Substitutions in a nanobody directed at a HIT domain protein

The nanobody covers a surface of a HIT domain-containing protein from Planctomycetota that runs from the N-terminal tail, across a short helix and the loop after it, to neighbouring strands and loops. Much of this surface is hydrophobic, with a few charged side chains among the nonpolar ones.

Target sequence: MSGPCIFCKITEGVIPSRRIYSDEHCTAFLDIAPLAPGHTLVVPRQHVTNLLDCSADALAAVTRALPRLATALVAATGATGLNLLQNSGASSGQVVMHLHFHLIPRRDGDGLGYRWNAGSYAPGEAESLQDLLIKQLQS

Starting nanobody: QVQLQESGGGLVQPGGSLRLSCAASGSISRFLMMGWYRQPPGKQREWVATIFANGITEYADSVKGRFAISRDNAKNTVYLQMNDLKPEDTAVYYCNAENIHRESWGQGTQVTVSS

The two are predicted to dock like this:
Amino acid sequence: MSGPCIFCKITEGVIPSRRIYSDEHCTAFLDIAPLAPGHTLVVPRQHVTNLLDCSADALAAVTRALPRLATALVAATGATGLNLLQNSGASSGQVVMHLHFHLIPRRDGDGLGYRWNAGSYAPGEAESLQDLLIKQLQS
Amino acid sequence: QVQLQESGGGLVQPGGSLRLSCAASGSISRFLMMGWYRQPPGKQREWVATIFANGITEYADSVKGRFAISRDNAKNTVYLQMNDLKPEDTAVYYCNAENIHRESWGQGTQVTVSS
């Protein structure tokens, strides 16, 4: 048996939050430990674990709000950039097992960069993976 | 990095009581919820009780009316009062604390209910 979900309780109003938006599909609220001023979480009311557990219709219903929220964040904070981040699984950094999108306002020199160690494929490796992926999408 | 340490476990007869404590190395006011989980012998970890930052409590059906969770922010401690203990309450009890970004677990304390 799993315990209560923080995000379910926030969307239900049981746990208070600095809510900025709500509709029948999602709630948006400020992150209590923001990476930048205006760092916002957008959370579906329906409990799904992450992108790998979410139907296309449920995802569309939540993500429909993102452009409006993003525009408001940029206007209110004066940010010159914005990250949309969604982590699926512990390896990617997901802690709360309820689907959520981060909207993170960015500025030049804000110190938040992320560095990904870029790699390369061995000869033939990319073609083989491409074929496997196309096959998986056909099932 | 907040560390959690459970104490208060032990051997108790059916119908008896125990009070578990979970001491945190830092302020517990930063967590949105704290709670107790347990792992019975040979079974998966299961939820027992939760206390939210605003004081609301929730309990698994199997412990309602017998267990009470509480917190003391000044002592950075969460408690689980366990009354009317039953053999099926035998488990390692773990303290958990969670906010949006971090989850912390204690090492666990053994509770054994046996005649």

Structures and outcomes alike are computed, so each verdict rests on a predicted interface and not on an experiment. Residues are numbered sequentially along each chain, not by an antibody scheme.

At the start, the binder's framework residue W47 lies along target M1 to P4. CDR1 touches target P4, I6 and I32, CDR2 meets target P4, K9, V14 and I15, and CDR3 reaches target I6, F7, D31 and L41. Every substitution is in the binder, and each trial is compared with the parent, the best design so far.

Trial 1. F52L/N54W/E98V alters two CDR2 residues and one in CDR3. In the parent, F52 rests against target P4, K9 and I15, N54 hydrogen-bonds to the backbone of target V14, and E98 touches target I6. Predicted binding is greatly reduced. The variant cannot be placed reliably on the target, so there are no contacts to show which substitution is responsible.

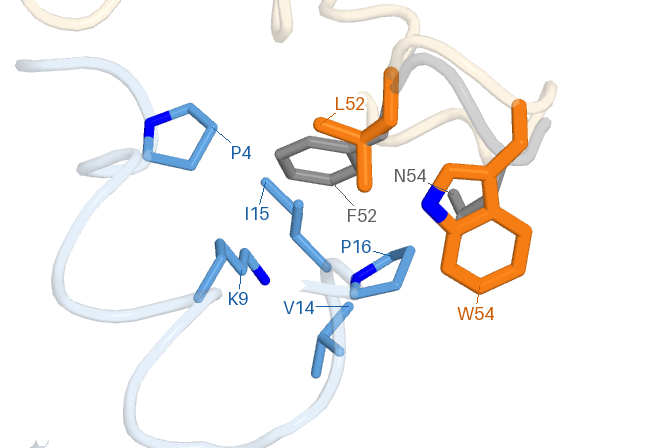
F52L and N54W, with old side chains in gray, new ones in orange, and target P4, K9, V14 and I15 in blue. In every panel, a dashed line is a polar contact in that particular model; the discussion ignores those that don't recur across predictions.

Trial 2. L32E/T50K/F52I changes CDR1's L32, which touches target I6 and I32, and CDR2's T50 and F52, which share target P4. The modelled interface deteriorates sharply. E32 meets target I6 and I15, K50 stays on target P4, and I52 keeps only target I15, while W47 loses its backbone hydrogen bond to target M1. Placing charges against nonpolar residues and removing the ring may both be costly.

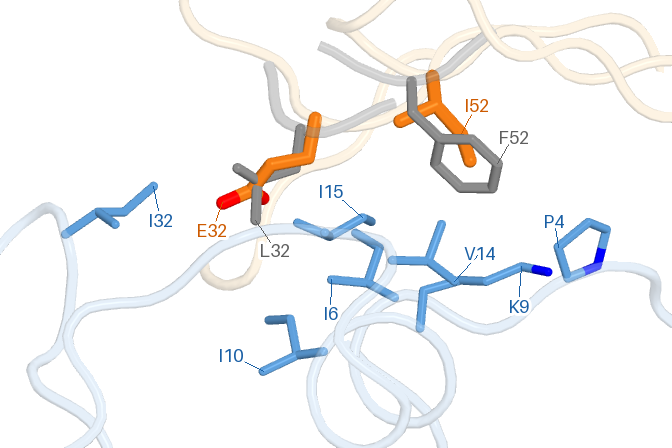
F52I and L32E beside target P4, I6, K9, I15 and I32.

Trial 3. F52Y/E58D/R102N adds a hydroxyl to F52, shortens CDR2's E58, which forms a salt bridge with target K9, and replaces CDR3's R102, which grazes target V95. Predicted binding is essentially unchanged, and the parent stays. Y52 keeps the ring's contacts and adds target V14, D58 retains the salt bridge, and N102 remains peripheral. The main chemistry is preserved, which probably explains the tolerance.

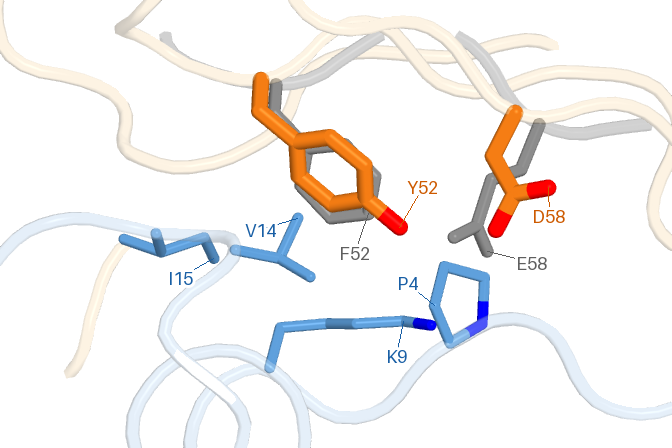
F52Y and E58D with target P4, K9, V14 and I15.

Trial 4. M33S/T50E/I100T makes one change in each CDR. M33 lies against target P4 and I6, T50 against target P4, and I100 against target F7 and L41. The predicted effect is neutral, and the set is not kept. S33 only brushes target I6 and E50 still meets target P4, while T100 holds the old contacts and adds a hydrogen bond to target D31. Gains and losses may cancel.

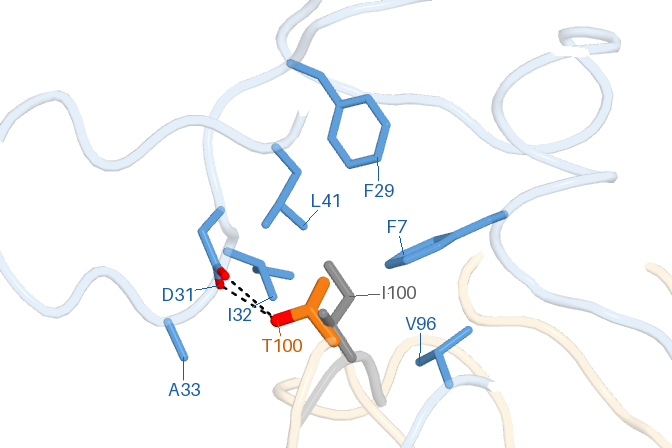
I100T among target F7, F29, D31 and L41.

Trial 5. L32I swaps the CDR1 leucine touching target I6 and I32 for its isomer. Predicted affinity rises, and this variant becomes the parent. The new side chain contacts only target I6, so the contacts do not explain the gain. Branching closer to the backbone may suit the shape of the loop.

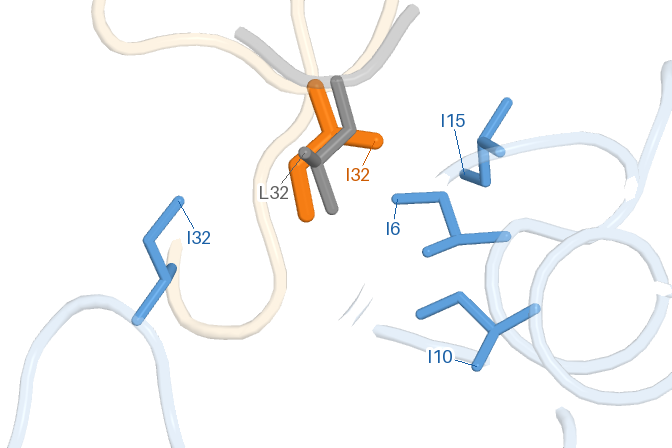
L32I near target I6, I10, I15 and I32.

Trial 6. F52E/I56L/E58V replaces three CDR2 residues: the ring over target P4, K9 and I15, the isoleucine on target V14, and the acid paired with target K9. The predicted effect is strongly negative. No dependable binding geometry emerges, though removing the aromatic ring and the original salt bridge together is a plausible cause.

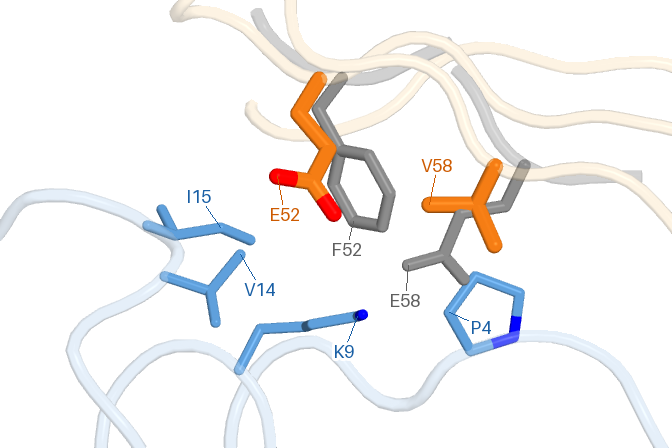
F52E and E58V with target P4, K9, V14 and I15.

Trial 7. E98Q/I100F/H101Y reworks CDR3, where E98 touches target I6, I100 touches target F7 and L41, and H101 hydrogen-bonds to target D31. The modelled interface improves, and all three substitutions carry forward. Q98 adds a hydrogen bond to the backbone of target V95. F100 spreads across target I6, F7, I10, F29, D31, I32 and L41, while Y101 keeps the bond to target D31 and reaches target A33. Better filling of a hydrophobic pocket is a likely contributor, although this trial cannot divide the credit.

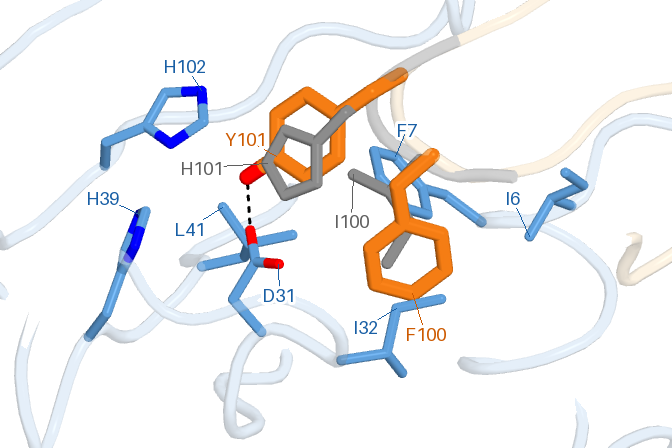
I100F and H101Y among target I6, F7, D31, I32 and L41.

Trial 8. F52Y/Q98E/F100R modifies the ring over target P4, K9 and I15, reverts the glutamine bonded to target V95, and puts arginine in the pocket around target F7. Predicted affinity falls steeply. Y52 keeps the ring's contacts, but E98 loses the hydrogen bond. R100 bonds to the backbone of target L30 while giving up target I6, I10, D31 and L41. One new hydrogen bond probably cannot pay for a charge in nonpolar surroundings.

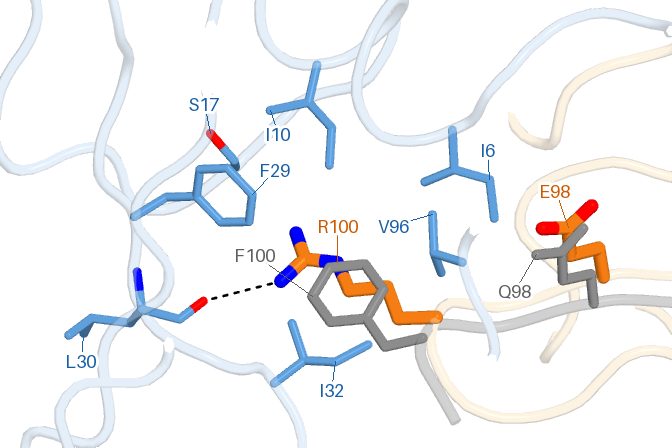
F100R and Q98E near target I6, I10, F29, L30 and I32.

Trial 9. F52Y now comes alone, at the ring that covers target P4, K9 and I15. Predicted affinity holds level, and the parent is retained. Y52 touches the same residues, so the hydroxyl seems to matter little. This points to the CDR3 substitutions as the source of the loss in trial 8.

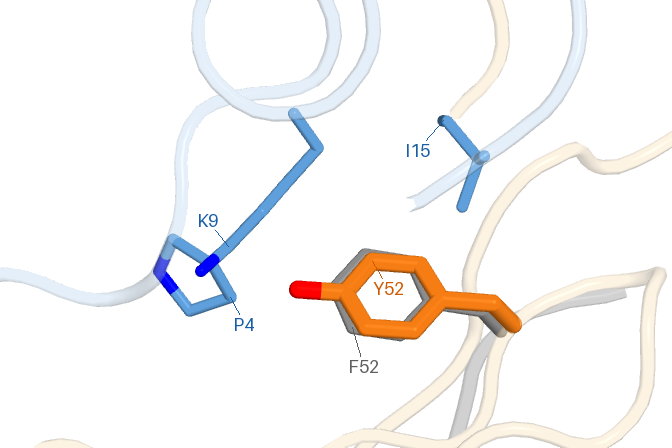
F52Y beside target P4, K9 and I15.

Trial 10. Y101F removes the hydroxyl from the CDR3 tyrosine that hydrogen-bonds to target D31 and touches target A33. The substitution is predicted to diminish binding. F101 stays against target A33 but no longer engages target D31. Since only the hydroxyl differs, its hydrogen bond very likely contributes.

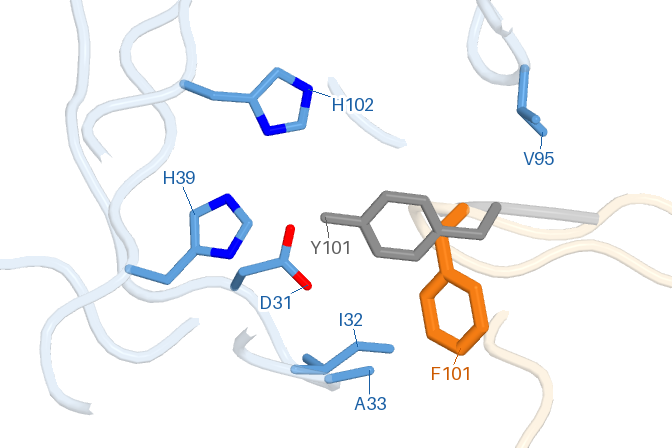
Y101F with target D31, A33, H39 and H102.

Trial 11. I32L/Q98E/F100L reverts binder I32, which in this parent touches target I6 and I32, and Q98, bonded to target V95, and it swaps the pocket phenylalanine for leucine. Predicted binding is much reduced. L32 keeps both contacts, but E98 only skims the target and L100 holds just target F7. Hydrophobicity at position 100 may not be enough without a ring's breadth, though the reversions could share the blame.

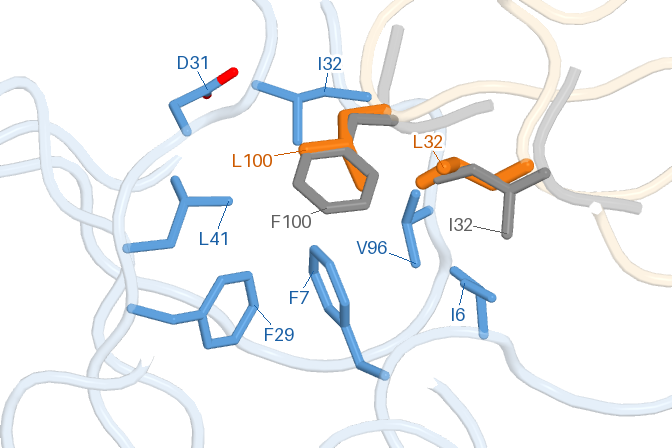
F100L and binder I32L among target I6, F7, F29, I32 and L41.

Trial 12. N54T replaces the CDR2 asparagine that bonds to the backbone of target V14. Predicted binding is about the same, so N54 stays. T54 trades the bond for contact with target P16, and binder I32 loses touch with target I32. The hydrogen bond appears dispensable, at least when some packing takes its place.

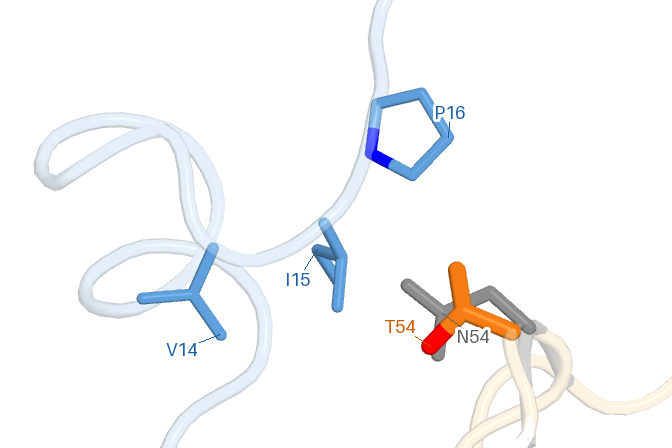
N54T beside target V14, I15 and P16.

Trial 13. A53I/F100Y/E103N enlarges CDR2's A53, which has no consistent contact, adds a hydroxyl to the ring in the target F7 pocket, and neutralizes CDR3's E103, which grazes target V95. Predicted binding is improved, making this the new parent. I53 reaches target P16, Y100 keeps all the pocket contacts, and N103 stays marginal, while Q98 eases away from target I6. The new packing against proline is an appealing explanation, but no substitution is isolated.

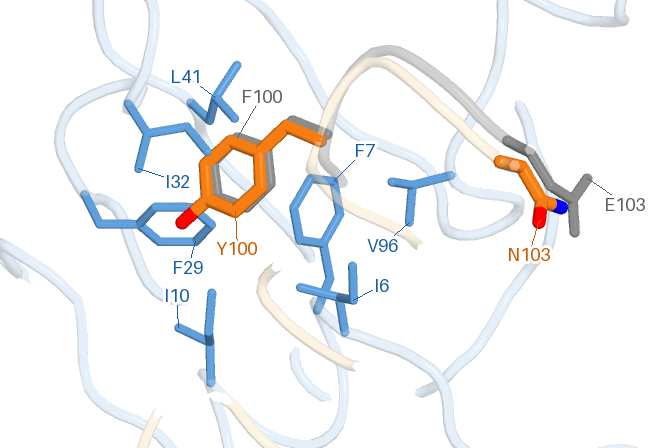
F100Y and E103N with target I6, F7, F29, L41 and V96.

Trial 14. E58Y/Y100H/R102Y changes the salt-bridge partner of target K9, the pocket tyrosine, and the arginine at the edge of target V95. The modelled interface deteriorates. Y58 touches target P4 and hydrogen-bonds to target K9, H100 retains only target F7, F29 and I32, and Y102 remains peripheral. The smaller, more polar ring probably fills the pocket less well, and losing the charge pair may add to the cost.

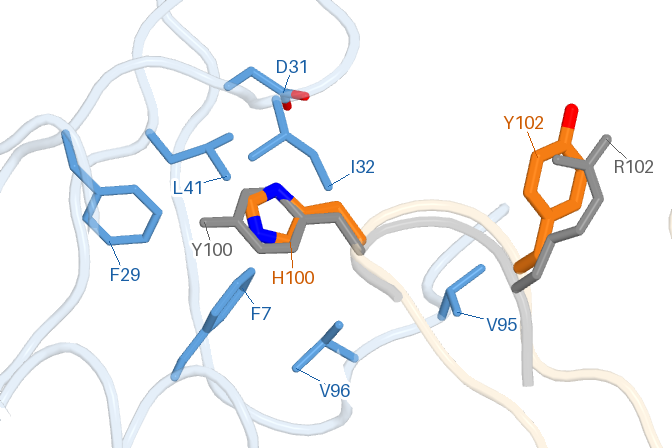
Y100H and R102Y near target F7, F29, I32 and V95.

Trial 15. T50I/I53V/Y101T alters T50 on target P4, I53 on target P16, and Y101, which bonds to target D31 and now lies against target A33 and H102. Predicted affinity falls a long way. I50 and V53 keep their partners, although M33 loses target P4, and T101 makes only glancing contact. Threonine has a hydroxyl but seems too short to deliver it to target D31.

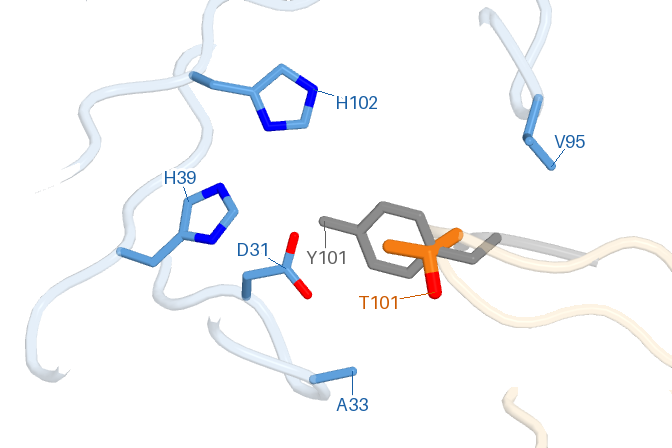
Y101T with target D31, A33, V95 and H102.

Trial 16. I32F/Q98V/Y101Q replaces the CDR1 isoleucine on target I6 and I32, the glutamine now just brushing target I6, and the tyrosine bonded to target D31. The set is predicted to diminish binding severely. F32 adds target I10 and I15, V98 makes no lasting contact, and Q101 bonds to the backbone of target A33 instead of D31. Losing the tyrosine is a likely cause, consistent with trials 10 and 15.

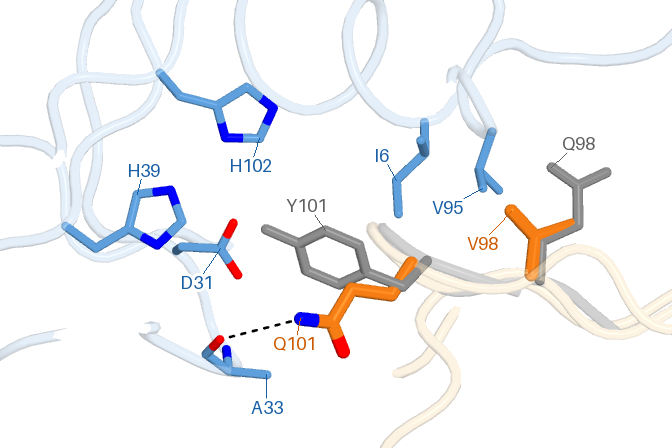
Y101Q and Q98V near target I6, D31, A33 and V95.

Trial 17. Y100L changes only the tyrosine that spans target I6, F7, I10, F29, D31, I32 and L41. The predicted effect is negative. L100 reaches just target I6 and F7. This single substitution supports the inference that the pocket is better filled by a large aromatic ring than by a smaller aliphatic group.

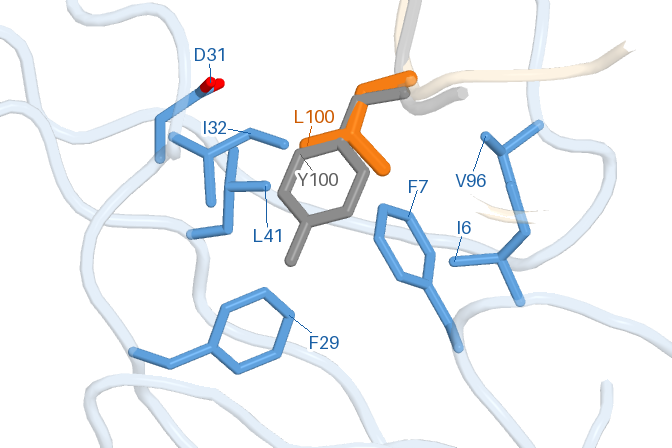
Y100L among target I6, F7, F29, I32 and L41.

Trial 18. F52I/N54L/E58D replaces CDR2's ring over target P4, K9 and I15, its hydrogen-bond donor to target V14, and its acid paired with target K9. Predicted binding is reduced. I52 keeps only target I15, L54 touches target P16 without a hydrogen bond, and D58 scarcely reaches target K9. Because E58D and a different change at position 54 are tolerated in trials 3 and 12, the missing ring is the leading suspect.

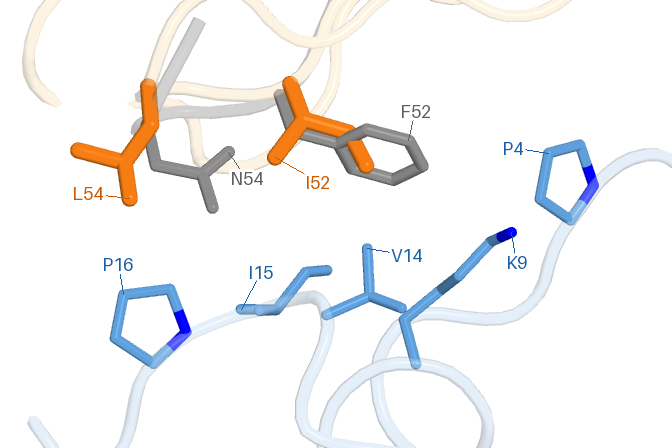
F52I and N54L beside target P4, K9, V14, I15 and P16.

The best design overall comes from trial 13 and carries L32I/A53I/E98Q/I100Y/H101Y/E103N. Its predicted binding is greatly improved over the start, and its interface is modelled with confidence.

Final nanobody: QVQLQESGGGLVQPGGSLRLSCAASGSISRFIMMGWYRQPPGKQREWVATIFINGITEYADSVKGRFAISRDNAKNTVYLQMNDLKPEDTAVYYCNAQNYYRNSWGQGTQVTVSS

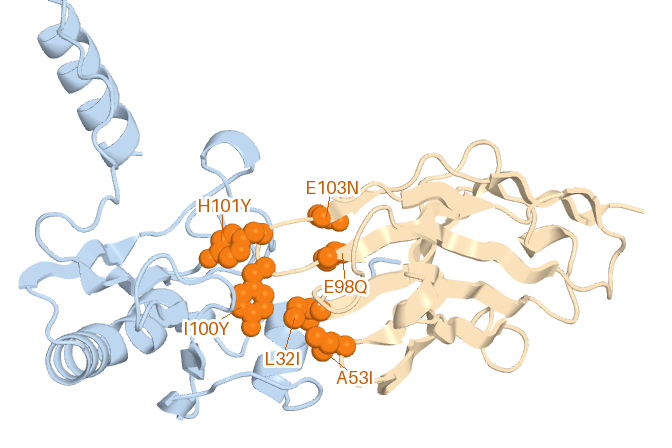
The final complex, with the target in pale blue, the binder in pale orange, and side chains that differ from the start as orange spheres.

The predictions favor two adjacent aromatic residues in CDR3. Binder position 100 does best with phenylalanine or tyrosine, filling the pocket lined by target I6, F7, I10, F29, I32 and L41. Leucine there lowers predicted affinity, and histidine and arginine appear only in losing combinations. Position 101 favors tyrosine, whose ring lies against target A33 and H102 while its hydroxyl bonds to target D31.

In CDR2, the predictions favor phenylalanine or tyrosine at position 52, over target P4, K9 and I15. Every variant lacking that ring fares worse, though each has other substitutions too. The best design also keeps an acid at 58 for target K9 and places isoleucine at 53 against target P16, while position 54 accepts asparagine or threonine. In CDR1, isoleucine is preferred to leucine at 32, beside target I6, and framework W47, never varied, holds the target's N-terminal tail. The changes to avoid, on these predictions, are shrinking the rings at 52, 100 and 101, removing the hydroxyl at 101, and probably placing a charge at 32 or 100.